The site on holo-[acyl-carrier-protein] synthase from unclassified Pelagibacteraceae posed a problem of mixed chemistry. Its β-strands carry both hydrocarbon and polar side chains, with charged residues nearby, so a binder had to cover nonpolar surface while compensating any polar group it cut off from water. All structures here were modelled, and every effect on binding is a prediction drawn from them rather than a measurement.

Target sequence, possibly one domain of the protein: MIIGHGIDLLEIKRVSDIYQKFNDTFVYKYFALDKIDKITPKILSNNFAIKEAFSKSLGLGFRAPCFPKDISVQRDKMGKPEIFPKNELNEYMKEKFGNFLIHVSLSDTKKYSIASVIIEKT

Starting minibinder, 91 residues: DDLADELEEVAQLILVALEQNLAQVDPNLEFDGGLEVISNDGRTLVAEVRLKEDGDRVGTIRWTIELDDDSDDDDPDFTITVDARIRPKSQ

The predicted pose of the binder on its target:
């Protein structure tokens, strides 16, 4: 059963402007980055679009308990994005939905990052 | 208009992302035809796609893409609103 869906789009130029204007410490905080080996405007845009789409799929946006820092975005060996909610966000989702799967899809061009997130109750 | 073309590009990107998402959820869900652009005035695009499962129509997905006047406050340059009505087959 699908219990939530969110889509978000980010203009990569806006992310690139932030990335070029500010130091790494600010960029890590602003985008709520986890450990990332390489940072580019496209990677930042893709990860943050995923976080935004996920927050929308919950119907919360970036409001408690769904904060960007608690949304871990990882890649598997094939580069497929995955979301791992952390801390109070994870507990909230387990309490509200029980068992669930988070399906993430990412599409990008030179200009845009688009993320789609579906939450399925199992 | 360059903006109207850009809105259609965004709509196609959404379709690609959604198709990949649906395939993860249920490989028996498929599009019933292609993307239909309902309207596009260069500031607002409305588009939809129909869905089928095992040949039966099971829903539609419609999205509205709007160019934000005040995007710097909350969101990037575009606001995307999705209305998805998907009914699984009864037991």
């Amino acid at each position: 059963m699908i219990i939530g869906h969110g889509i978000d789009l980010l203009e990569i130029k806006r992310v690139s402007d932030i990335y070029q204007k500010f130091n790494d410490t600010f960029v890590y905080k602003y985008f709520a980055l986890d450990k990332i080996d390489k940072i580019t405007p496209k990677i930042l845009s893709n990860n943050f679009a995923i976080k935004e789409a996920f927050s929308k799929s919950l119907g919360l946006g970036f409001r408690a308990p769904c904060f960007p820092k608690d949304i871990s975005v990882q890649r598997d060996k094939m580069g497929k994005p995955e979301i791992f909610p952390k801390n109070e966000l994870n507990e909230y989702m387990k309490e509200k939905f029980g068992n669930f799967l988070i399906h993430v899809s990412l599409s990008d061009t030179k200009k845009y990052s688009i993320a789609s997130v579906i939450i399925e109750k199992t | 208009d360059d903006l109207a073309d850009e809105l259609e590009e965004v709509a196609q990107l959404i379709l690609v992302a959604l198709e990949q998402n649906l395939a993860q959820v249920d490989p028996n869900l498929e599009f019933d035809g292609g993307l239909e652009v309902i309207s596009n005035d260069g500031r607002t695009l409305v588009a939809e796609v129909r869905l089928k499962e095992d040949g039966d129509r099971v829903g539609t997905i419609r999205w509205t893409i709007e160019l934000d006047d005040d995007s710097d406050d909350d969101d990037p340059d575009f606001t995307i609103t999705v209305d998805a009505r998907i009914r699984p087959k009864s037991q």

Replacements always refer to the binder. Each candidate was built on, and compared with, the best design so far, called the reference.

The first candidate carried E6Q/E9T/L13F/A17E, all in helix 1. The starting design could not be placed reliably on the target, so the original residues had no assignable partners. Grafting this set onto it was predicted to loosen its grip. The placement remained uncertain, leaving no contacts to explain the decline, and the start stayed the reference.

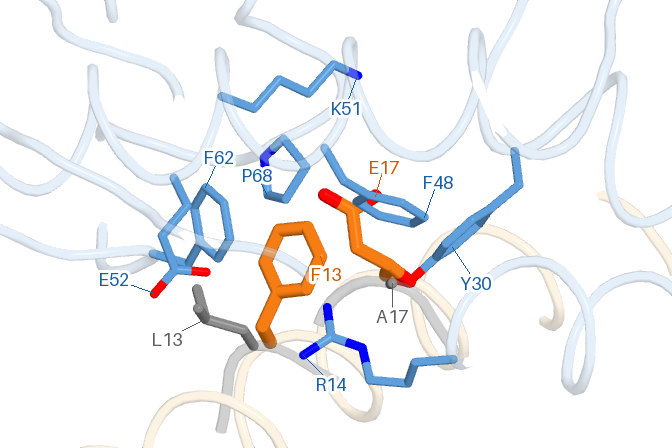
A17E and L13F near target R14, F48, K51 and E52, with the old binder laid onto the new pose, old side chains gray, new ones orange and target residues blue. Only one of the repeated predictions is pictured each time, with dashes for its possible hydrogen bonds; the text follows the consensus of the predictions, so the two can differ.

P76R/I80T changed a loop proline and a strand 4 isoleucine, likewise without known partners. Introduced into the binder, the pair improved the predicted affinity and was carried forward. A defined complex appeared, in which R76 lay against target E11 and hydrogen-bonded to it through its backbone, although it also came near the like-charged target K111. T80 hydrogen-bonded to target K56 and to the backbone of target I7. Threonine retains the β-branching that suits a strand while adding a hydroxyl, which may have helped fix the register, but neither replacement was tested alone.

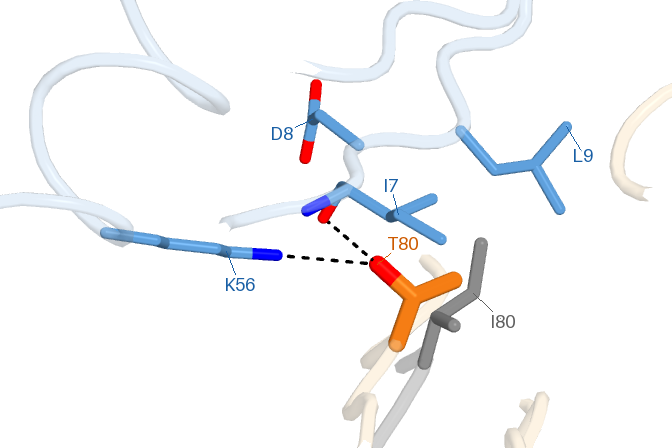
I80T with target I7, D8, L9 and K56.

T81S removed a methyl group from a strand 4 residue that had no persistent target contact. This variant was predicted to be a stronger binder and became the reference. S81 only grazed target I7, but binder W63 now rested against that residue. The benefit may therefore have been indirect, through a small adjustment of the binder's sheet.

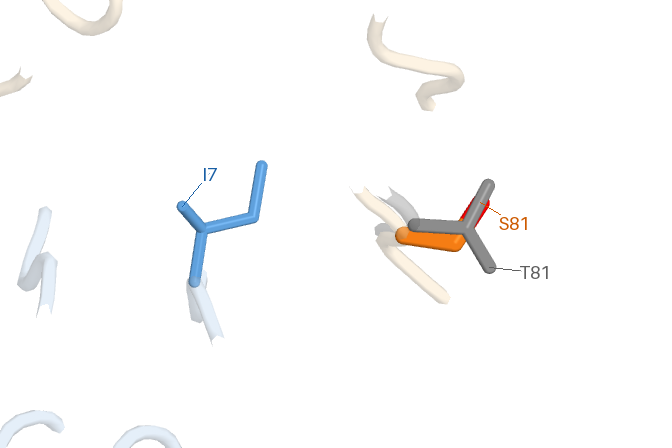
T81S beside target I7.

L22A/W63K altered a helix 1 leucine that brushed target I118 and the strand 3 tryptophan lying on target I7. Grafting both onto the reference greatly loosened its modelled grip, and they were discarded. No dependable complex remained. Putting a charged lysine where an aromatic ring had covered hydrocarbon was a plausible cause, though the pair was not separated.

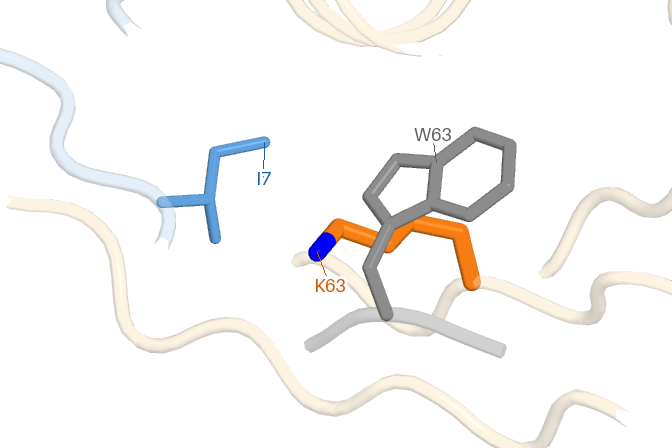
W63K beside target I7.

The next candidate was E6Y/A17V/L18M/D77N. In the reference, E6 formed a salt bridge with target K111, the backbone of A17 hydrogen-bonded to target S105, L18 lightly touched target H5, I7 and S116, and D77 lay against target R14. Predicted affinity was compromised, and the set was dropped. Locally, contacts grew: Y6 hydrogen-bonded to target Y112, V17 reached across target S105, S107 and I114–S116, and M18 settled on target H5 and I7. However, binder V10, I14 and W63 lost their hold on target Y112, I114 and I7, respectively, and binder D75 approached the acidic target E11 and D17. The new side chains may have displaced the binder from more useful nonpolar contacts.

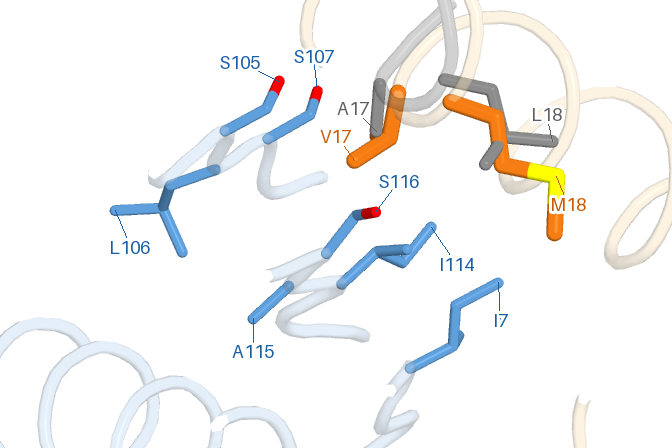
A17V and L18M with target I7, S105, S107, I114 and S116.

L22A/A84S shortened the leucine that skimmed target I118 and added a hydroxyl to a strand 4 alanine in marginal contact with target H5. The variant was predicted to bind far more strongly and became the reference. S84 sat against H5 and hydrogen-bonded to it, whereas A22 had no steady partner. A small hydroxyl suits a histidine neighbour and may account for the gain, although relief of crowding at position 22 could also have contributed. The result also cast suspicion on W63K in the earlier pairing.

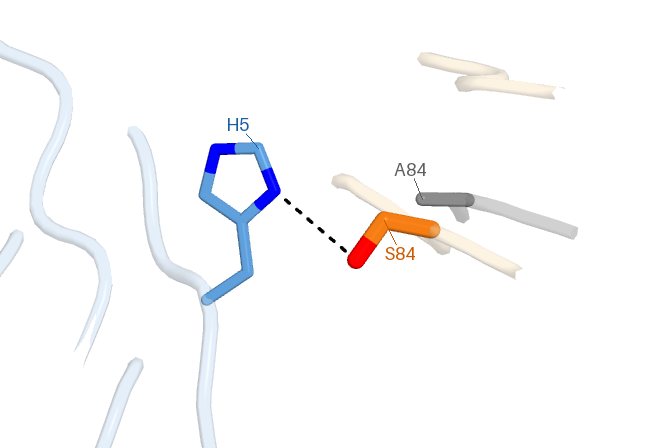
A84S beside target H5.

I14M/N21I/I65V/D77F involved four contact residues. I14 lay on target I7, I65 grazed target L9, and D77 formed a salt bridge with target R14. N21, in helix 1, hydrogen-bonded to target S116 and the backbones of target H103 and V117. Grafting the set onto the reference sharply loosened its predicted grip, so it was not kept. The binder lost its defined position, perhaps because isoleucine and phenylalanine could supply neither the hydrogen bonds nor the charge they replaced.

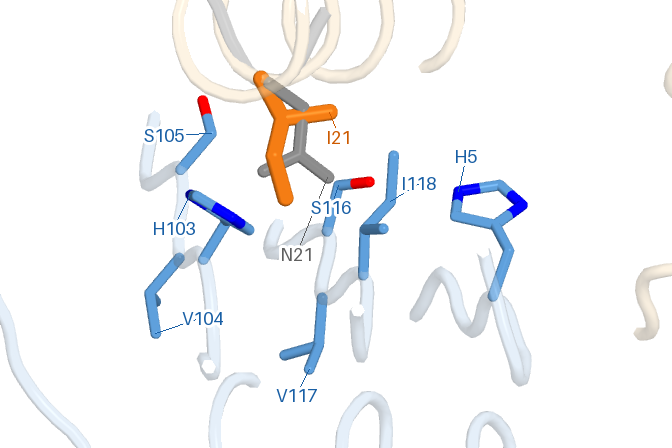
N21I with target H103, S105, S116, V117 and I118.

In E6M/A17G/L18H/W63V, the outgoing E6 engaged target K111 and Y112, A17 bonded to target S105, L18 brushed target H5, I7 and S116, and W63 covered target I7. Introduced together, the replacements severely compromised the computed affinity and were rejected. The model gave no trustworthy arrangement. Glycine tends to destabilize helices, and histidine and valine would offer I7 less nonpolar cover, but their separate effects were unresolved.

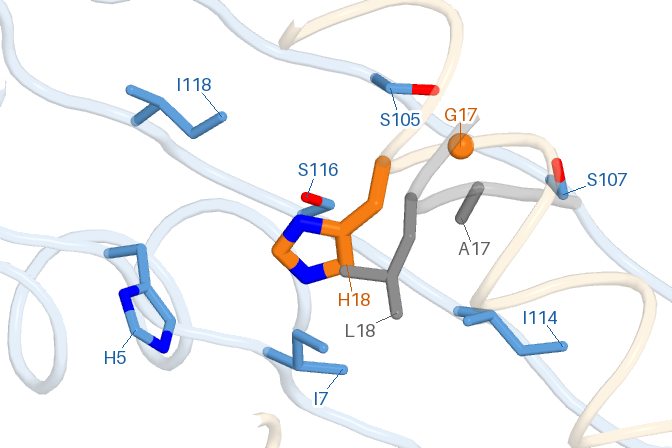
L18H and A17G with target H5, I7, S105 and S116.

E6M/L18I/N21T/V58A revisited E6 and its bonds to target K111 and Y112, the lightly engaged L18, and N21 with its bonds to target H103, S116 and V117. V58, in strand 3, had no regular partner. This variant was predicted to be a stronger binder and became the reference. I18 fitted against target H5 and I7, while T21 kept the S116 hydrogen bond and nestled among target V104, S105 and I118. M6 merely grazed target Y112, A58 stayed out of contact, and binder Q20 lost a hydrogen bond to target S105. Closer fit at positions 18 and 21 apparently outweighed the polar interactions surrendered.

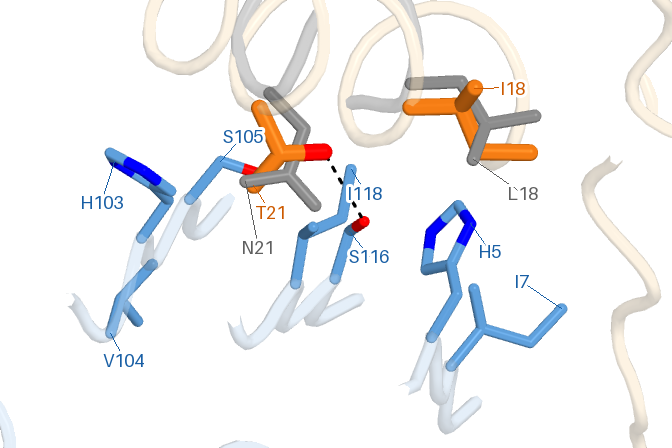
N21T and L18I with target H5, I7, V104, S105, S116 and I118.

M6L/A22P/Q24M/D75T followed. M6 and A22 were in faint contact with target Y112 and I118, respectively. Q24, in helix 1, hydrogen-bonded to target K80 and the V104 backbone, and the loop residue D75 paired with target R14 despite the nearby target acids E11 and D17. Grafting these replacements greatly loosened the predicted grip, and the reference stood. M24 lay along target H103–S105 without the hydrogen bonds, and T75 touched target K13 and R14 without the salt bridge. Binder L13 and A17 gained contacts, but V10, I14 and I18 each lost one. Proline may also have distorted the helix.

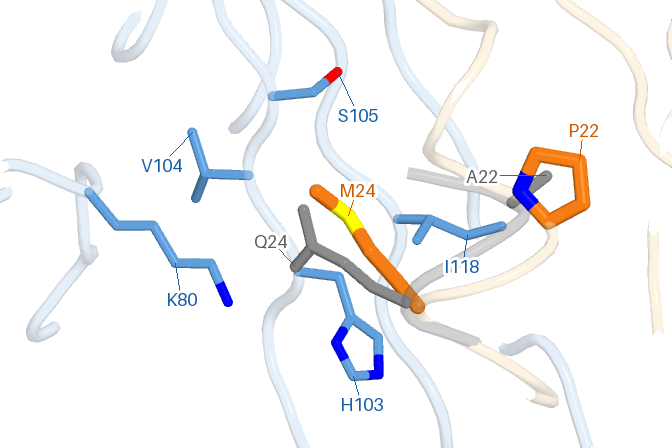
Q24M and A22P with target K80, H103, V104 and I118.

Q24N/D74H/D75S/R76I shortened the glutamine bonded to target K80 and V104 and rewrote the loop, where D74, D75 and R76 met target K13, R14 and E11, respectively. The modelled affinity was badly compromised, and the candidate was set aside. No reliable binding geometry emerged. Asparagine may have been too short to bridge the same partners, and the loop had lost its charges beside a highly charged patch.

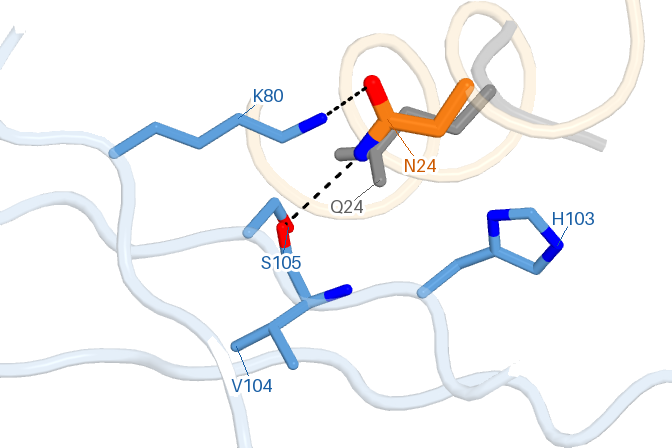
Q24N with target K80, H103, V104 and S105.

A17L/T21I/Q24D/S84A changed four residues that hydrogen-bonded to the target: A17, through its backbone, to S105, T21 to S116, Q24 to K80 and V104, and S84 to H5. The variant was predicted to be a far weaker binder and was not retained. It could not be positioned with confidence. Loss of two hydroxyls, a shorter side chain at 24 and extra bulk at 17 were all possible causes.

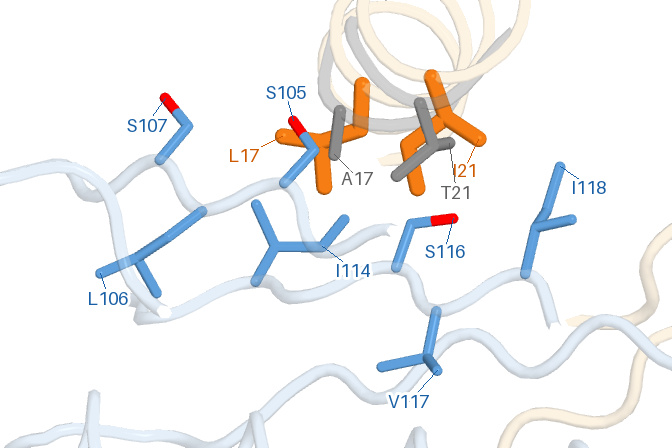
T21I and A17L with target S105, S107, I114, S116 and I118.

T21Q/R76Y replaced the threonine bonded to target S116 and the arginine lying against target E11. Grafting the pair onto the reference markedly loosened its computed grip, so it was dropped. Q21 made additional hydrogen bonds, to target H5 and the H103 and S116 backbones, but binder I14 and I18 lost contact with target I114 and H5, respectively. Y76 kept only the backbone bond to E11. The longer glutamine may have propped the helix away, and tyrosine lacked a charge to complement E11.

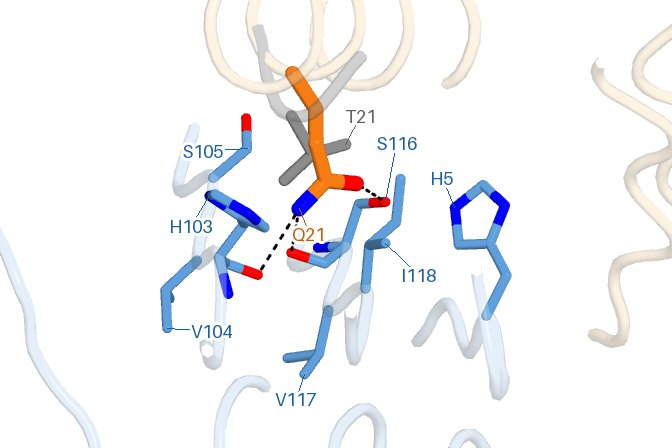
T21Q with target H5, H103, S105, S116 and I118.

D2A/Q20E altered two helix 1 residues, of which only Q20 touched the target, at S105. Introduced into the binder, the pair roughly conserved the predicted affinity and was not adopted. E20 kept the same contact and A2 made none, suggesting that charge mattered little at either position.

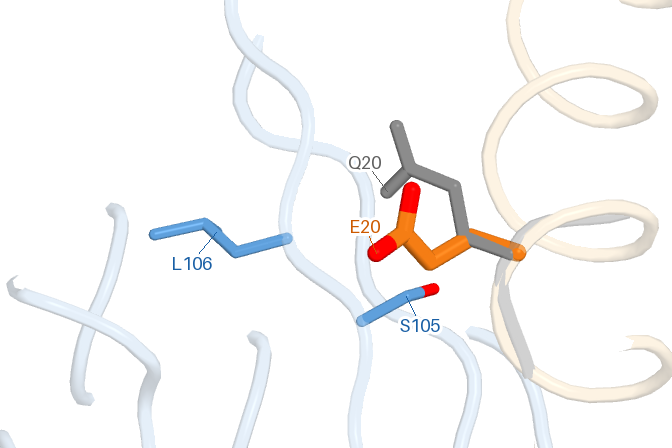
Q20E with target S105 and L106.

A17E/Q20K changed the two residues adjoining target S105, A17 through a backbone hydrogen bond and Q20 by simple contact. The variant was predicted to bind about as well as the reference, which was retained. E17 added hydrogen bonds to target S105 and S107, and both new residues bonded to the target L106 backbone. The cost of removing water from charged groups may have offset these gains.

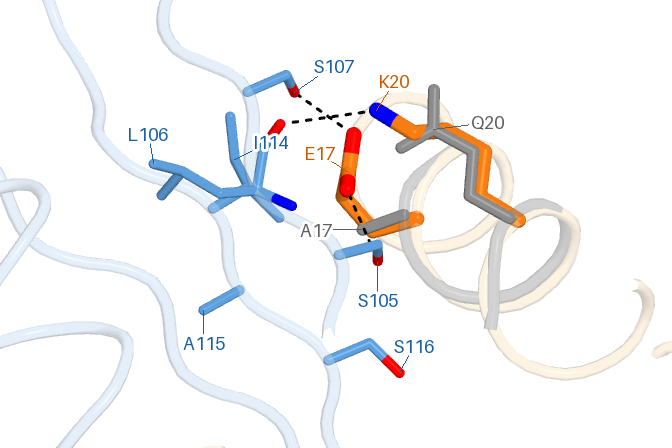
A17E and Q20K with target S105, L106, S107 and I114.

V10I/Q24N/F78I/T80E affected V10 and F78, which both covered target L9 and Y112, Q24 with its bonds to target K80 and V104, and T80 with its bonds to target I7 and K56. Grafting the set onto the reference drastically loosened its predicted grip, and it was rejected. No credible complex formed. Glutamate might have been expected to suit K56, but it would have put a charge beside I7 and L9, just as the neighbouring aromatic ring was removed.

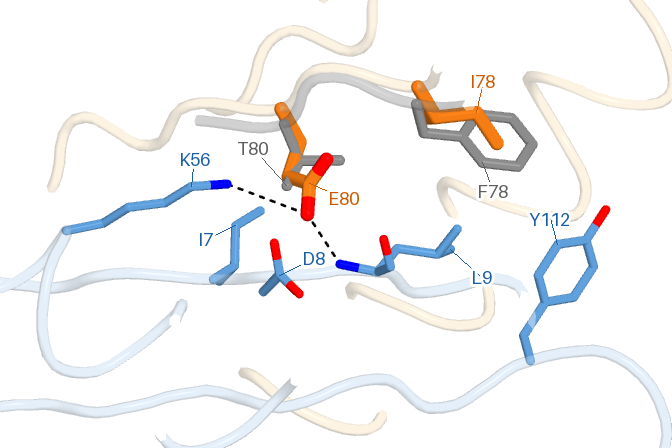
T80E and F78I with target I7, L9, K56 and Y112.

I14V trimmed a helix 1 residue that contacted target I7 and I114. Predicted affinity was approximately conserved, and the reference was unchanged. V14 kept I114 but no longer reached I7, a contact that seemed dispensable, perhaps because other binder residues also covered I7.

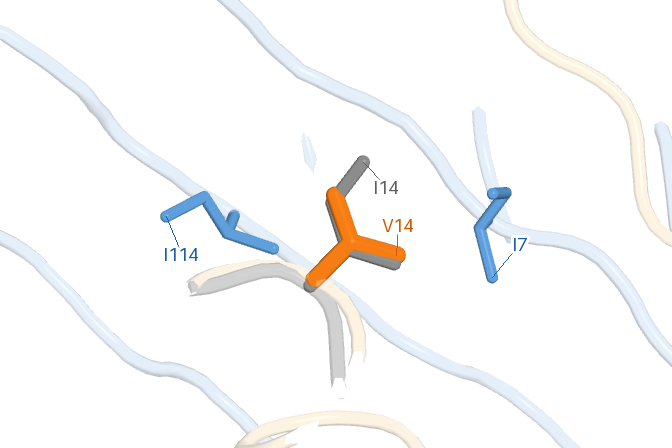
I14V with target I7 and I114.

The best design overall was thus the E6M/L18I/N21T/V58A candidate, which also inherited P76R/I80T, T81S and L22A/A84S. It had a confidently modelled interface and was predicted to bind far better than the start.

Final sequence: DDLADMLEEVAQLILVAIEQTAAQVDPNLEFDGGLEVISNDGRTLVAEVRLKEDGDRAGTIRWTIELDDDSDDDDRDFTTSVDSRIRPKSQ

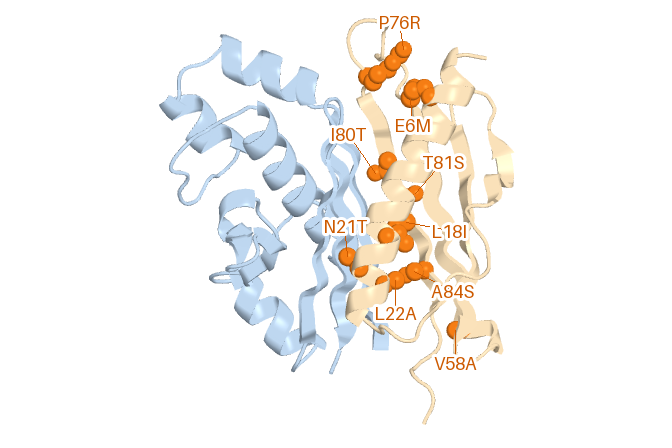
The final complex, with the target pale blue, the binder pale orange and side chains that differ from the start as orange spheres.

The predictions favored a binder that laid helix 1 and strand 4 over the target's sheet. Nonpolar binder side chains carried the hydrophobic part: V10 and F78 on target L9 and Y112, L13 and I14 on I114, I18, W63 and V82 around I7, and V25 on I2 and I118. Small hydroxyl residues suited the polar partners, with binder T21 at target S116, T80 at K56 and the I7 backbone, and S84 at H5. Glutamine at binder position 24 reached target K80 and V104, while binder D75 and D77 complemented target R14, and R76 met E11. Binder positions 2 and 20 tolerated changes of charge, and 14 accepted valine.

The models disfavored candidates that stripped these polar anchors, removed the aromatic rings at 63 or 78, or put glycine or proline into the helix, although such replacements were only tested in groups. Extra contacts at 17 or 21 brought no predicted gain when nonpolar contacts elsewhere were lost, so side chains small enough to keep the helix seated appeared the safer choice.